# An antibody Fv against a RanBP1 domain containing protein

The binder covered a surface made largely of loops on a RanBP1 domain containing protein from Parabasalia. It comprised an N-terminal stretch rich in proline and glutamate, two further loops bearing acidic residues, and the end of the C-terminal helix.

Target sequence: MSISSESNEPLPEEFPPIAEVPNADTDEEELFANKAILFIFNREKNEWIDRGTGELKILKNPDTGYVRIIMRQNQTYVVRANHQIPYLGSLHVLDETNREFSWTAYDFTDTKEPENREMFAVRFSLPDIATAFKTAFEAGQAANKELMDN

Starting Fv: VH: EVQLVESGPALVKPTQTLTLTCSFSGFSLSTSISIDSWIRQPPGKALEWLALILNWKGKNYITYSSSLKTRLTISKDTSKSQVVLTMTNMDPVDTATYYCARSDRSGGGSLSALHLWGRGTLVTVSS VL: QPVLTQPPSASGTPGQRVTISCSGSSSNKLRFAISWYQQVPGTAPKLLIYGSRYRPSGVPDRFSGSKSATSASLAISGLQSEDEADYYCAALDQGRWLIWVFGGGTKLTVL

The predicted pose of the binder on its target:
Amino acid sequence: MSISSESNEPLPEEFPPIAEVPNADTDEEELFANKAILFIFNREKNEWIDRGTGELKILKNPDTGYVRIIMRQNQTYVVRANHQIPYLGSLHVLDETNREFSWTAYDFTDTKEPENREMFAVRFSLPDIATAFKTAFEAGQAANKELMDN
Amino acid sequence: EVQLVESGPALVKPTQTLTLTCSFSGFSLSTSISIDSWIRQPPGKALEWLALILNWKGKNYITYSSSLKTRLTISKDTSKSQVVLTMTNMDPVDTATYYCARSDRSGGGSLSALHLWGRGTLVTVSS
Amino acid sequence: QPVLTQPPSASGTPGQRVTISCSGSSSNKLRFAISWYQQVPGTAPKLLIYGSRYRPSGVPDRFSGSKSATSASLAISGLQSEDEADYYCAALDQGRWLIWVFGGGTKLTVL
């Protein structure tokens, strides 16, 4: 007779952070904020769709330390993106002026249980703003990676 | 409304293997992500987590308490709405109330909290 | 060595505010979302607080939670005799795999 002992199974690398991703404003540390134009990729049409223009923020949760992106449309304040910065994958530069980037994430804007990653792109008005975004995004990615690895 | 009910023997002799079943009654909720756990509590003592099974995108990911992992096996059968825990080589110190519990996002829940608990089943290990 | 530490007991009189602490080790800060459970003797635990500060539907607003970098607190205002119970904090630690960590429990006596 053999006794089967199952070892602990590592989470798949694409598994999202379980920590709470609130849809409302919270007491979070603001790491980046600026106007941006947001796009989401429509896989059926194979094209980028304008998702809205407004204030895009990168925020750090003081309770968990996880870093997220939230974007609210101008004037209406409707949320257009809300997700933790993925700790895997790269921020892709989309244009030669370094004002446009893309990434993928499980987004919580319209659902509590995203089944698939969404592809987002962002455009900033100036390269200096875009550089600040990239720096904050990659710092947040590294912070979230460190939390997941411990 | 989902309800969890633990079932299994009330009395086990030392060295025997314990098998506990957690049955979901009412109706079975199908969500894209869920975590089912077993927790025990010896009489008068603290809660002790034993094992969990995460279901995500149709796959199961299992973890065990490090101190007990050589003795534990957890499995899940979604067609029967059951989660099963097996614990080998029982000893009188394993006398406890055994609970199953679930975390999911249904009904405003959180994956990082056990919002659904069974009523528990007392297992006494005695010769 | 325990990861979440609670005082073994706490007490108060009806109408008072009582706090129960839950302290983590320094290595486990920042990703712990704390949940709190009430256990009346002879019954299963019941969720009071999730995400360190949020109440599920049906939990009175006199129960509140807060968290700093390495510790969390459950506060019970307007203490009532039915609040006499054991209280546990817990966290789902997400590293390479998931584990539950429970505090040792706090027995609350209402005088």

All structures and outcomes were computed, and none was confirmed by experiment. Binder residues carry the prefix H: (heavy) or L: (light) and are numbered sequentially along each chain; target residues have no prefix. Each variant was compared with its parent, the best design at that point.

## CDR-L3 and the heavy-chain loops along the N-terminal stretch

According to the model, R to K at position L:96 left the interface about as strong as before. The main-chain hydrogen bond with L11, which needs no particular side chain, survived. The lysine also touched P10, while H:I33 lost contact with F15.

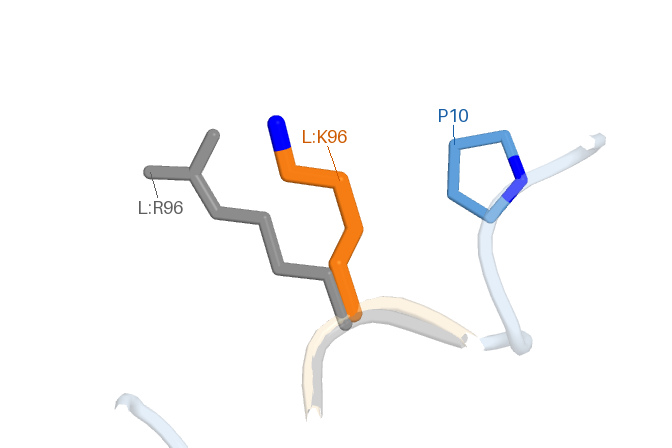
R to K at position L:96 near P10, with the old side chain gray, the new one orange and target residues blue. Dashes in these pictures mark polar contacts in a single prediction; only those that persist from model to model count as bonds in the text.

Under G to R at position H:107 and L to R at position H:111, predicted binding was worse. The glycine had made no steady contact, whereas the leucine had rested against I18. A charge may suit that nonpolar neighbour poorly, but no reliable pose emerged to support this.

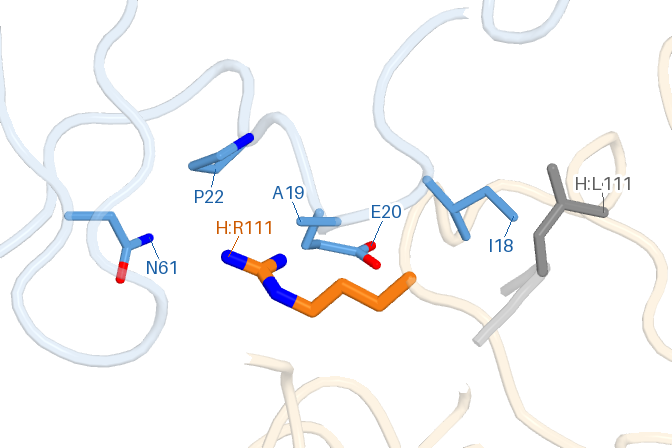
L to R at position H:111, laid onto the parent's pose beside I18, A19 and E20.

After I to Y at position H:33 and G to R at position H:107, the computed affinity was lower. The isoleucine had lain against F15. The variant could not be placed with confidence, so its contacts remained unknown.

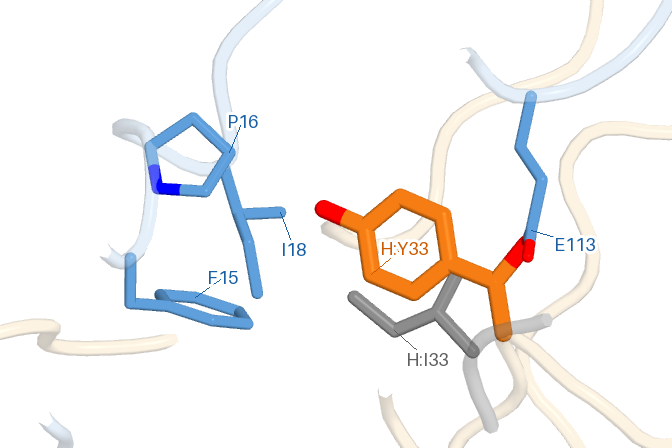
I to Y at position H:33, with F15, P16, I18 and E113.

Applied alone, I to Y at position H:33 was predicted to be detrimental to binding. The pose was again uncertain, showing that this edit sufficed for a loss. The larger, more polar ring perhaps fitted poorly where isoleucine had met F15.

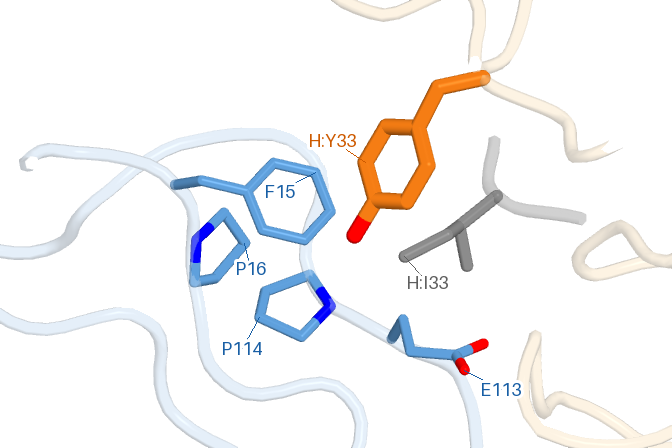
I to Y at position H:33, with F15, P16, E113 and P114.

For R to K at position L:96 with W to Y at position L:97, the prediction was essentially no change in affinity. The lysine kept the backbone bond to L11. Tyrosine covered N8 and E9 as tryptophan had, and both new residues reached P10, suggesting that a smaller aromatic ring served in this pose.

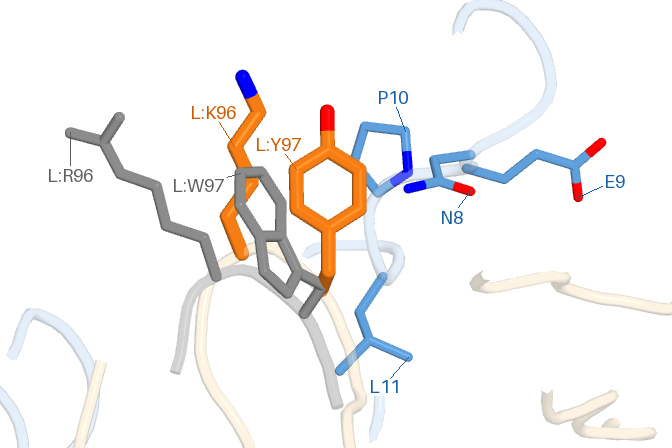
W to Y at position L:97 and R to K at position L:96, along N8, E9, P10 and L11.

## The target's C-terminus and acidic loops

Given D to K at position L:93, modelled binding stayed about level. The aspartate had lacked a steady partner, whereas lysine donated a hydrogen bond to the backbone of N150. Any benefit may have been offset as L:K67 stopped packing against D63.

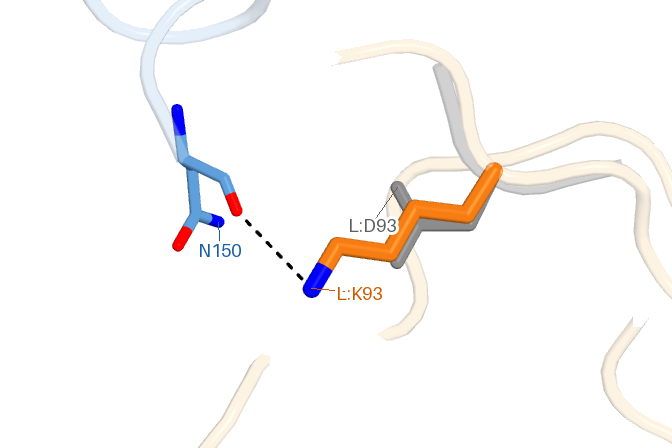
D to K at position L:93, beside N150.

The model found interface strength little altered by S to K at position H:32 with Y to W at position H:61. The serine's hydrogen bonds to E113 gave way to a lysine salt bridge with E115, and tryptophan lay on P12 as tyrosine had. H:K57 lost its bond to the E115 backbone and L:R53 its salt bridge with D63, so gains and losses plausibly cancelled.

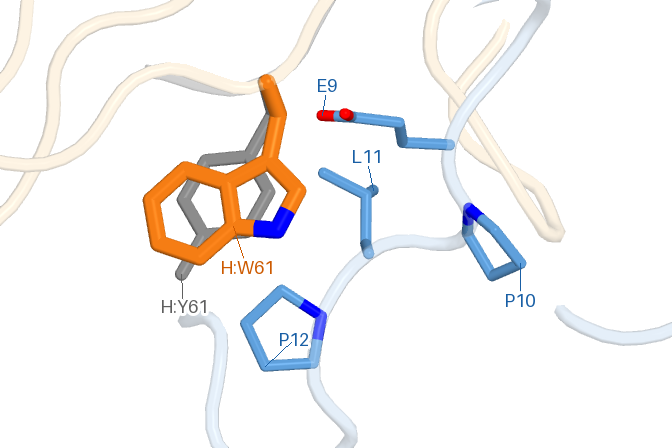
Y to W at position H:61, near L11 and P12.

## The surface around F15, I18 and E20

Under L to F at position L:92, predicted binding was better, and this variant replaced the starting design as parent. Leucine had packed against I18, which phenylalanine only grazed, so the local contact did not explain the gain. It may have arisen elsewhere: H:I33 reached P16, H:Y61 met L11 and H:K59 formed a salt bridge with E9, although H:T31 and H:S32 released E113.

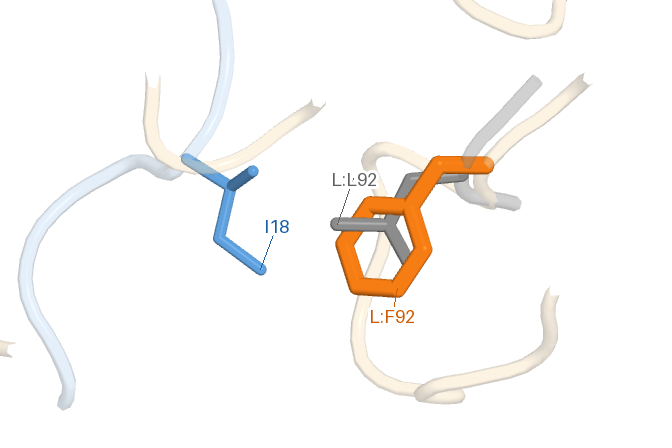
L to F at position L:92, beside I18.

After W to N at position H:56 and L to H at position H:111, the expected affinity was far lower. The tryptophan had spanned P12, E14, F15 and P16, and the leucine had covered I18. Exchanging both for polar side chains probably removed important nonpolar packing, but the pose was unreliable and the two effects could not be separated.

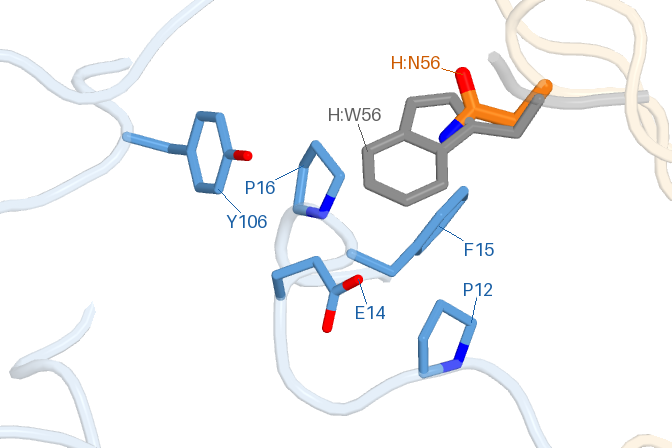
W to N at position H:56, laid onto the parent's pose among P12, E14, F15, P16 and Y106.

Applied together, A to Y at position L:33 and W to F at position L:97 were predicted to impair binding. Where alanine had made no steady contact, tyrosine met A19, E20 and T64 and hydrogen-bonded to N61. Phenylalanine touched N8 and E9 as well as the tryptophan's partner, P10. These additions were perhaps outweighed as H:I33 left P16 and hydrogen bonds were lost from H:R105 to the P17 backbone and from the L:R96 side chain to the L11 backbone.

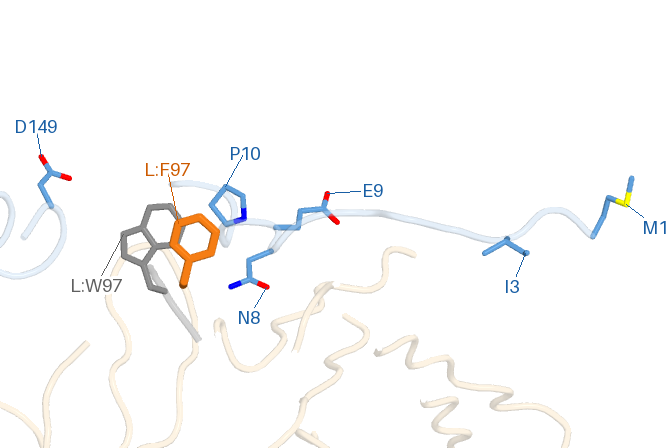
W to F at position L:97, near N8, E9, P10 and D149.

For A to Y at position L:33 with R to K at position L:96, the predicted outcome was a large gain of affinity, and both edits were carried forward. Unlike alanine, the tyrosine bridged two target segments, lying against E20, D63 and T64 and hydrogen-bonding to N61 and the E20 backbone. The arginine had engaged P10, L11 and M148; lysine kept the main-chain bond with M148 and leaned on D149.

The pose also shifted, restoring the bonds from H:S32 to E113 and moving H:I33 from F15 to P17. The lysine alone had been neutral in the starting design, and the tyrosine was never tested alone, so the gain may have required both.

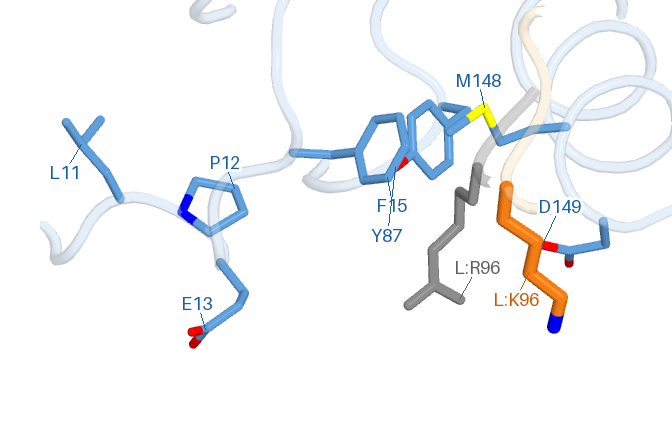
R to K at position L:96, with L11, F15, M148 and D149.

## CDR-H3 and the CDR-L3 edge

Given R to K at position H:105 and L to Y at position L:98, computed binding dropped sharply. The arginine had bonded to the backbones of P17, A19 and K112 and formed a salt bridge with E20, while the leucine had touched F15. Lysine keeps the charge but lacks the broad guanidinium group likely needed for such a network. With no dependable pose, however, the tyrosine remained a possible cause too.

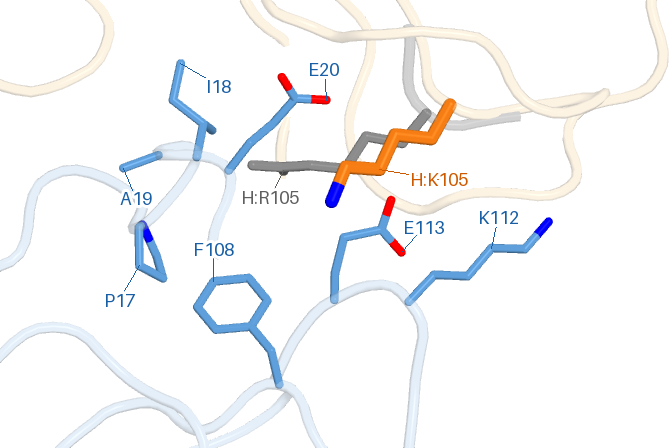
R to K at position H:105, among P17, A19, E20 and K112.

The model indicated that I to Y at position H:33 with G to R at position H:107 greatly weakened the new parent's interface. The tyrosine gave up I18, reached P16 and bonded to P17 and E113, while the arginine found no steady partner. H:S32 lost its backbone bond to E113, and H:R105 lost its E20 salt bridge and K112 hydrogen bond. The bulkier ring may have disturbed these neighbours, consistent with its earlier cost alone.

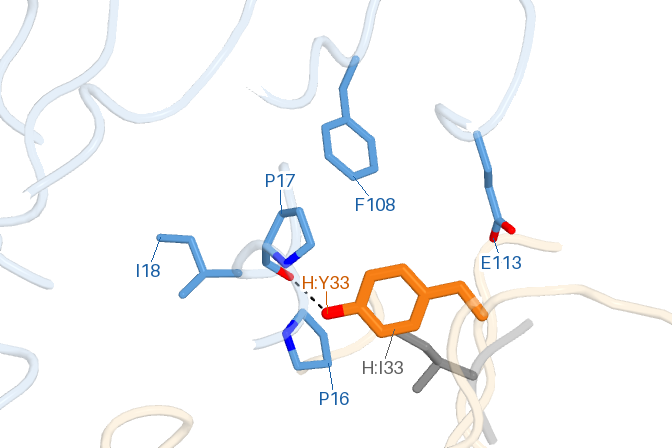
I to Y at position H:33, with P16, P17, I18 and E113.

Under W to F at position L:97, predicted binding was far worse. The tryptophan had hydrogen-bonded to the D149 backbone and rested on N150. Phenylalanine instead lay along N8, E9 and P10, in a shifted pose that recovered several earlier contacts. Its ring has no hydrogen-bond donor, unlike tryptophan or the tyrosine tolerated in the starting design, which may explain the loss.

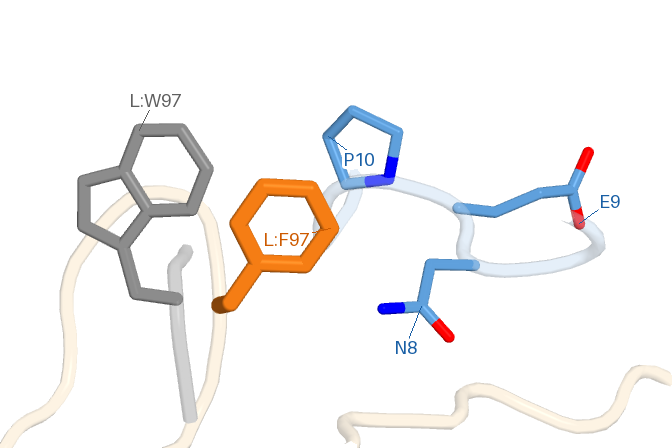
W to F at position L:97, with the parent laid onto the new pose beside N8, E9 and P10.

After G to R at position H:107 and D to K at position L:93, the modelled affinity was much lower. Neither original residue had held the target steadily, and of the replacements only lysine did, through the N150 backbone. The pose shifted, returning H:I33 and H:L54 to F15 at the expense of P17 and P16. The loop may have needed glycine's flexibility, though neither edit was isolated in this parent.

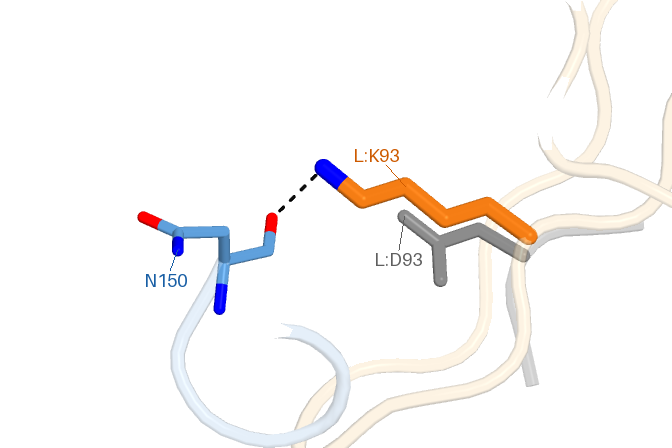
D to K at position L:93, with the parent laid onto the new pose beside N150.

## The interface as a whole

The best design combined L to F at position L:92, A to Y at position L:33 and R to K at position L:96. It had a confidently modelled interface and was predicted to bind far better than the starting Fv.

Final Fv: VH: EVQLVESGPALVKPTQTLTLTCSFSGFSLSTSISIDSWIRQPPGKALEWLALILNWKGKNYITYSSSLKTRLTISKDTSKSQVVLTMTNMDPVDTATYYCARSDRSGGGSLSALHLWGRGTLVTVSS VL: QPVLTQPPSASGTPGQRVTISCSGSSSNKLRFYISWYQQVPGTAPKLLIYGSRYRPSGVPDRFSGSKSATSASLAISGLQSEDEADYYCAAFDQGKWLIWVFGGGTKLTVL

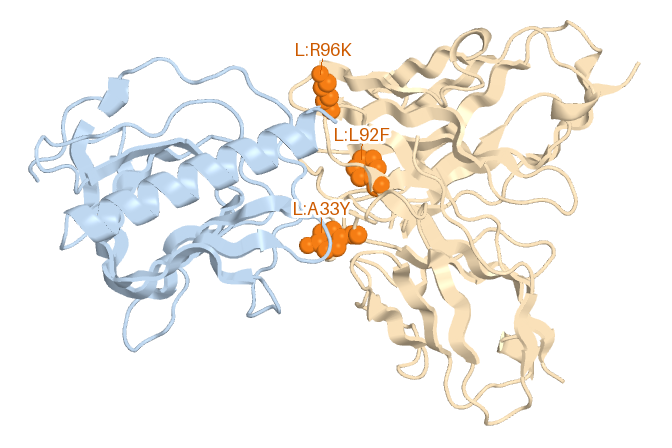
The final complex, with the target pale blue, the binder pale orange and side chains that differ from the start as orange spheres.

The predictions favored nonpolar packing along F15 to I18, supplied by a broad aromatic ring at H:56 and aliphatic side chains at H:33, H:111 and L:98. Around this patch, the preferred design used arginine at H:105 to link E20 with nearby backbone groups, and serine at H:32 to bond with E113. On the light chain, the model favored phenylalanine at L:92, tyrosine at L:33 paired with lysine at L:96, and tryptophan at L:97 as a donor to D149.

The predictions argued against tyrosine at H:33 and phenylalanine at L:97. On the evidence of paired edits only, they also disfavored arginine at H:107, polar replacements at H:56 and H:111, and lysine at H:105 with tyrosine at L:98. Although the surface was acidic, no variant that added positive charge improved predicted binding.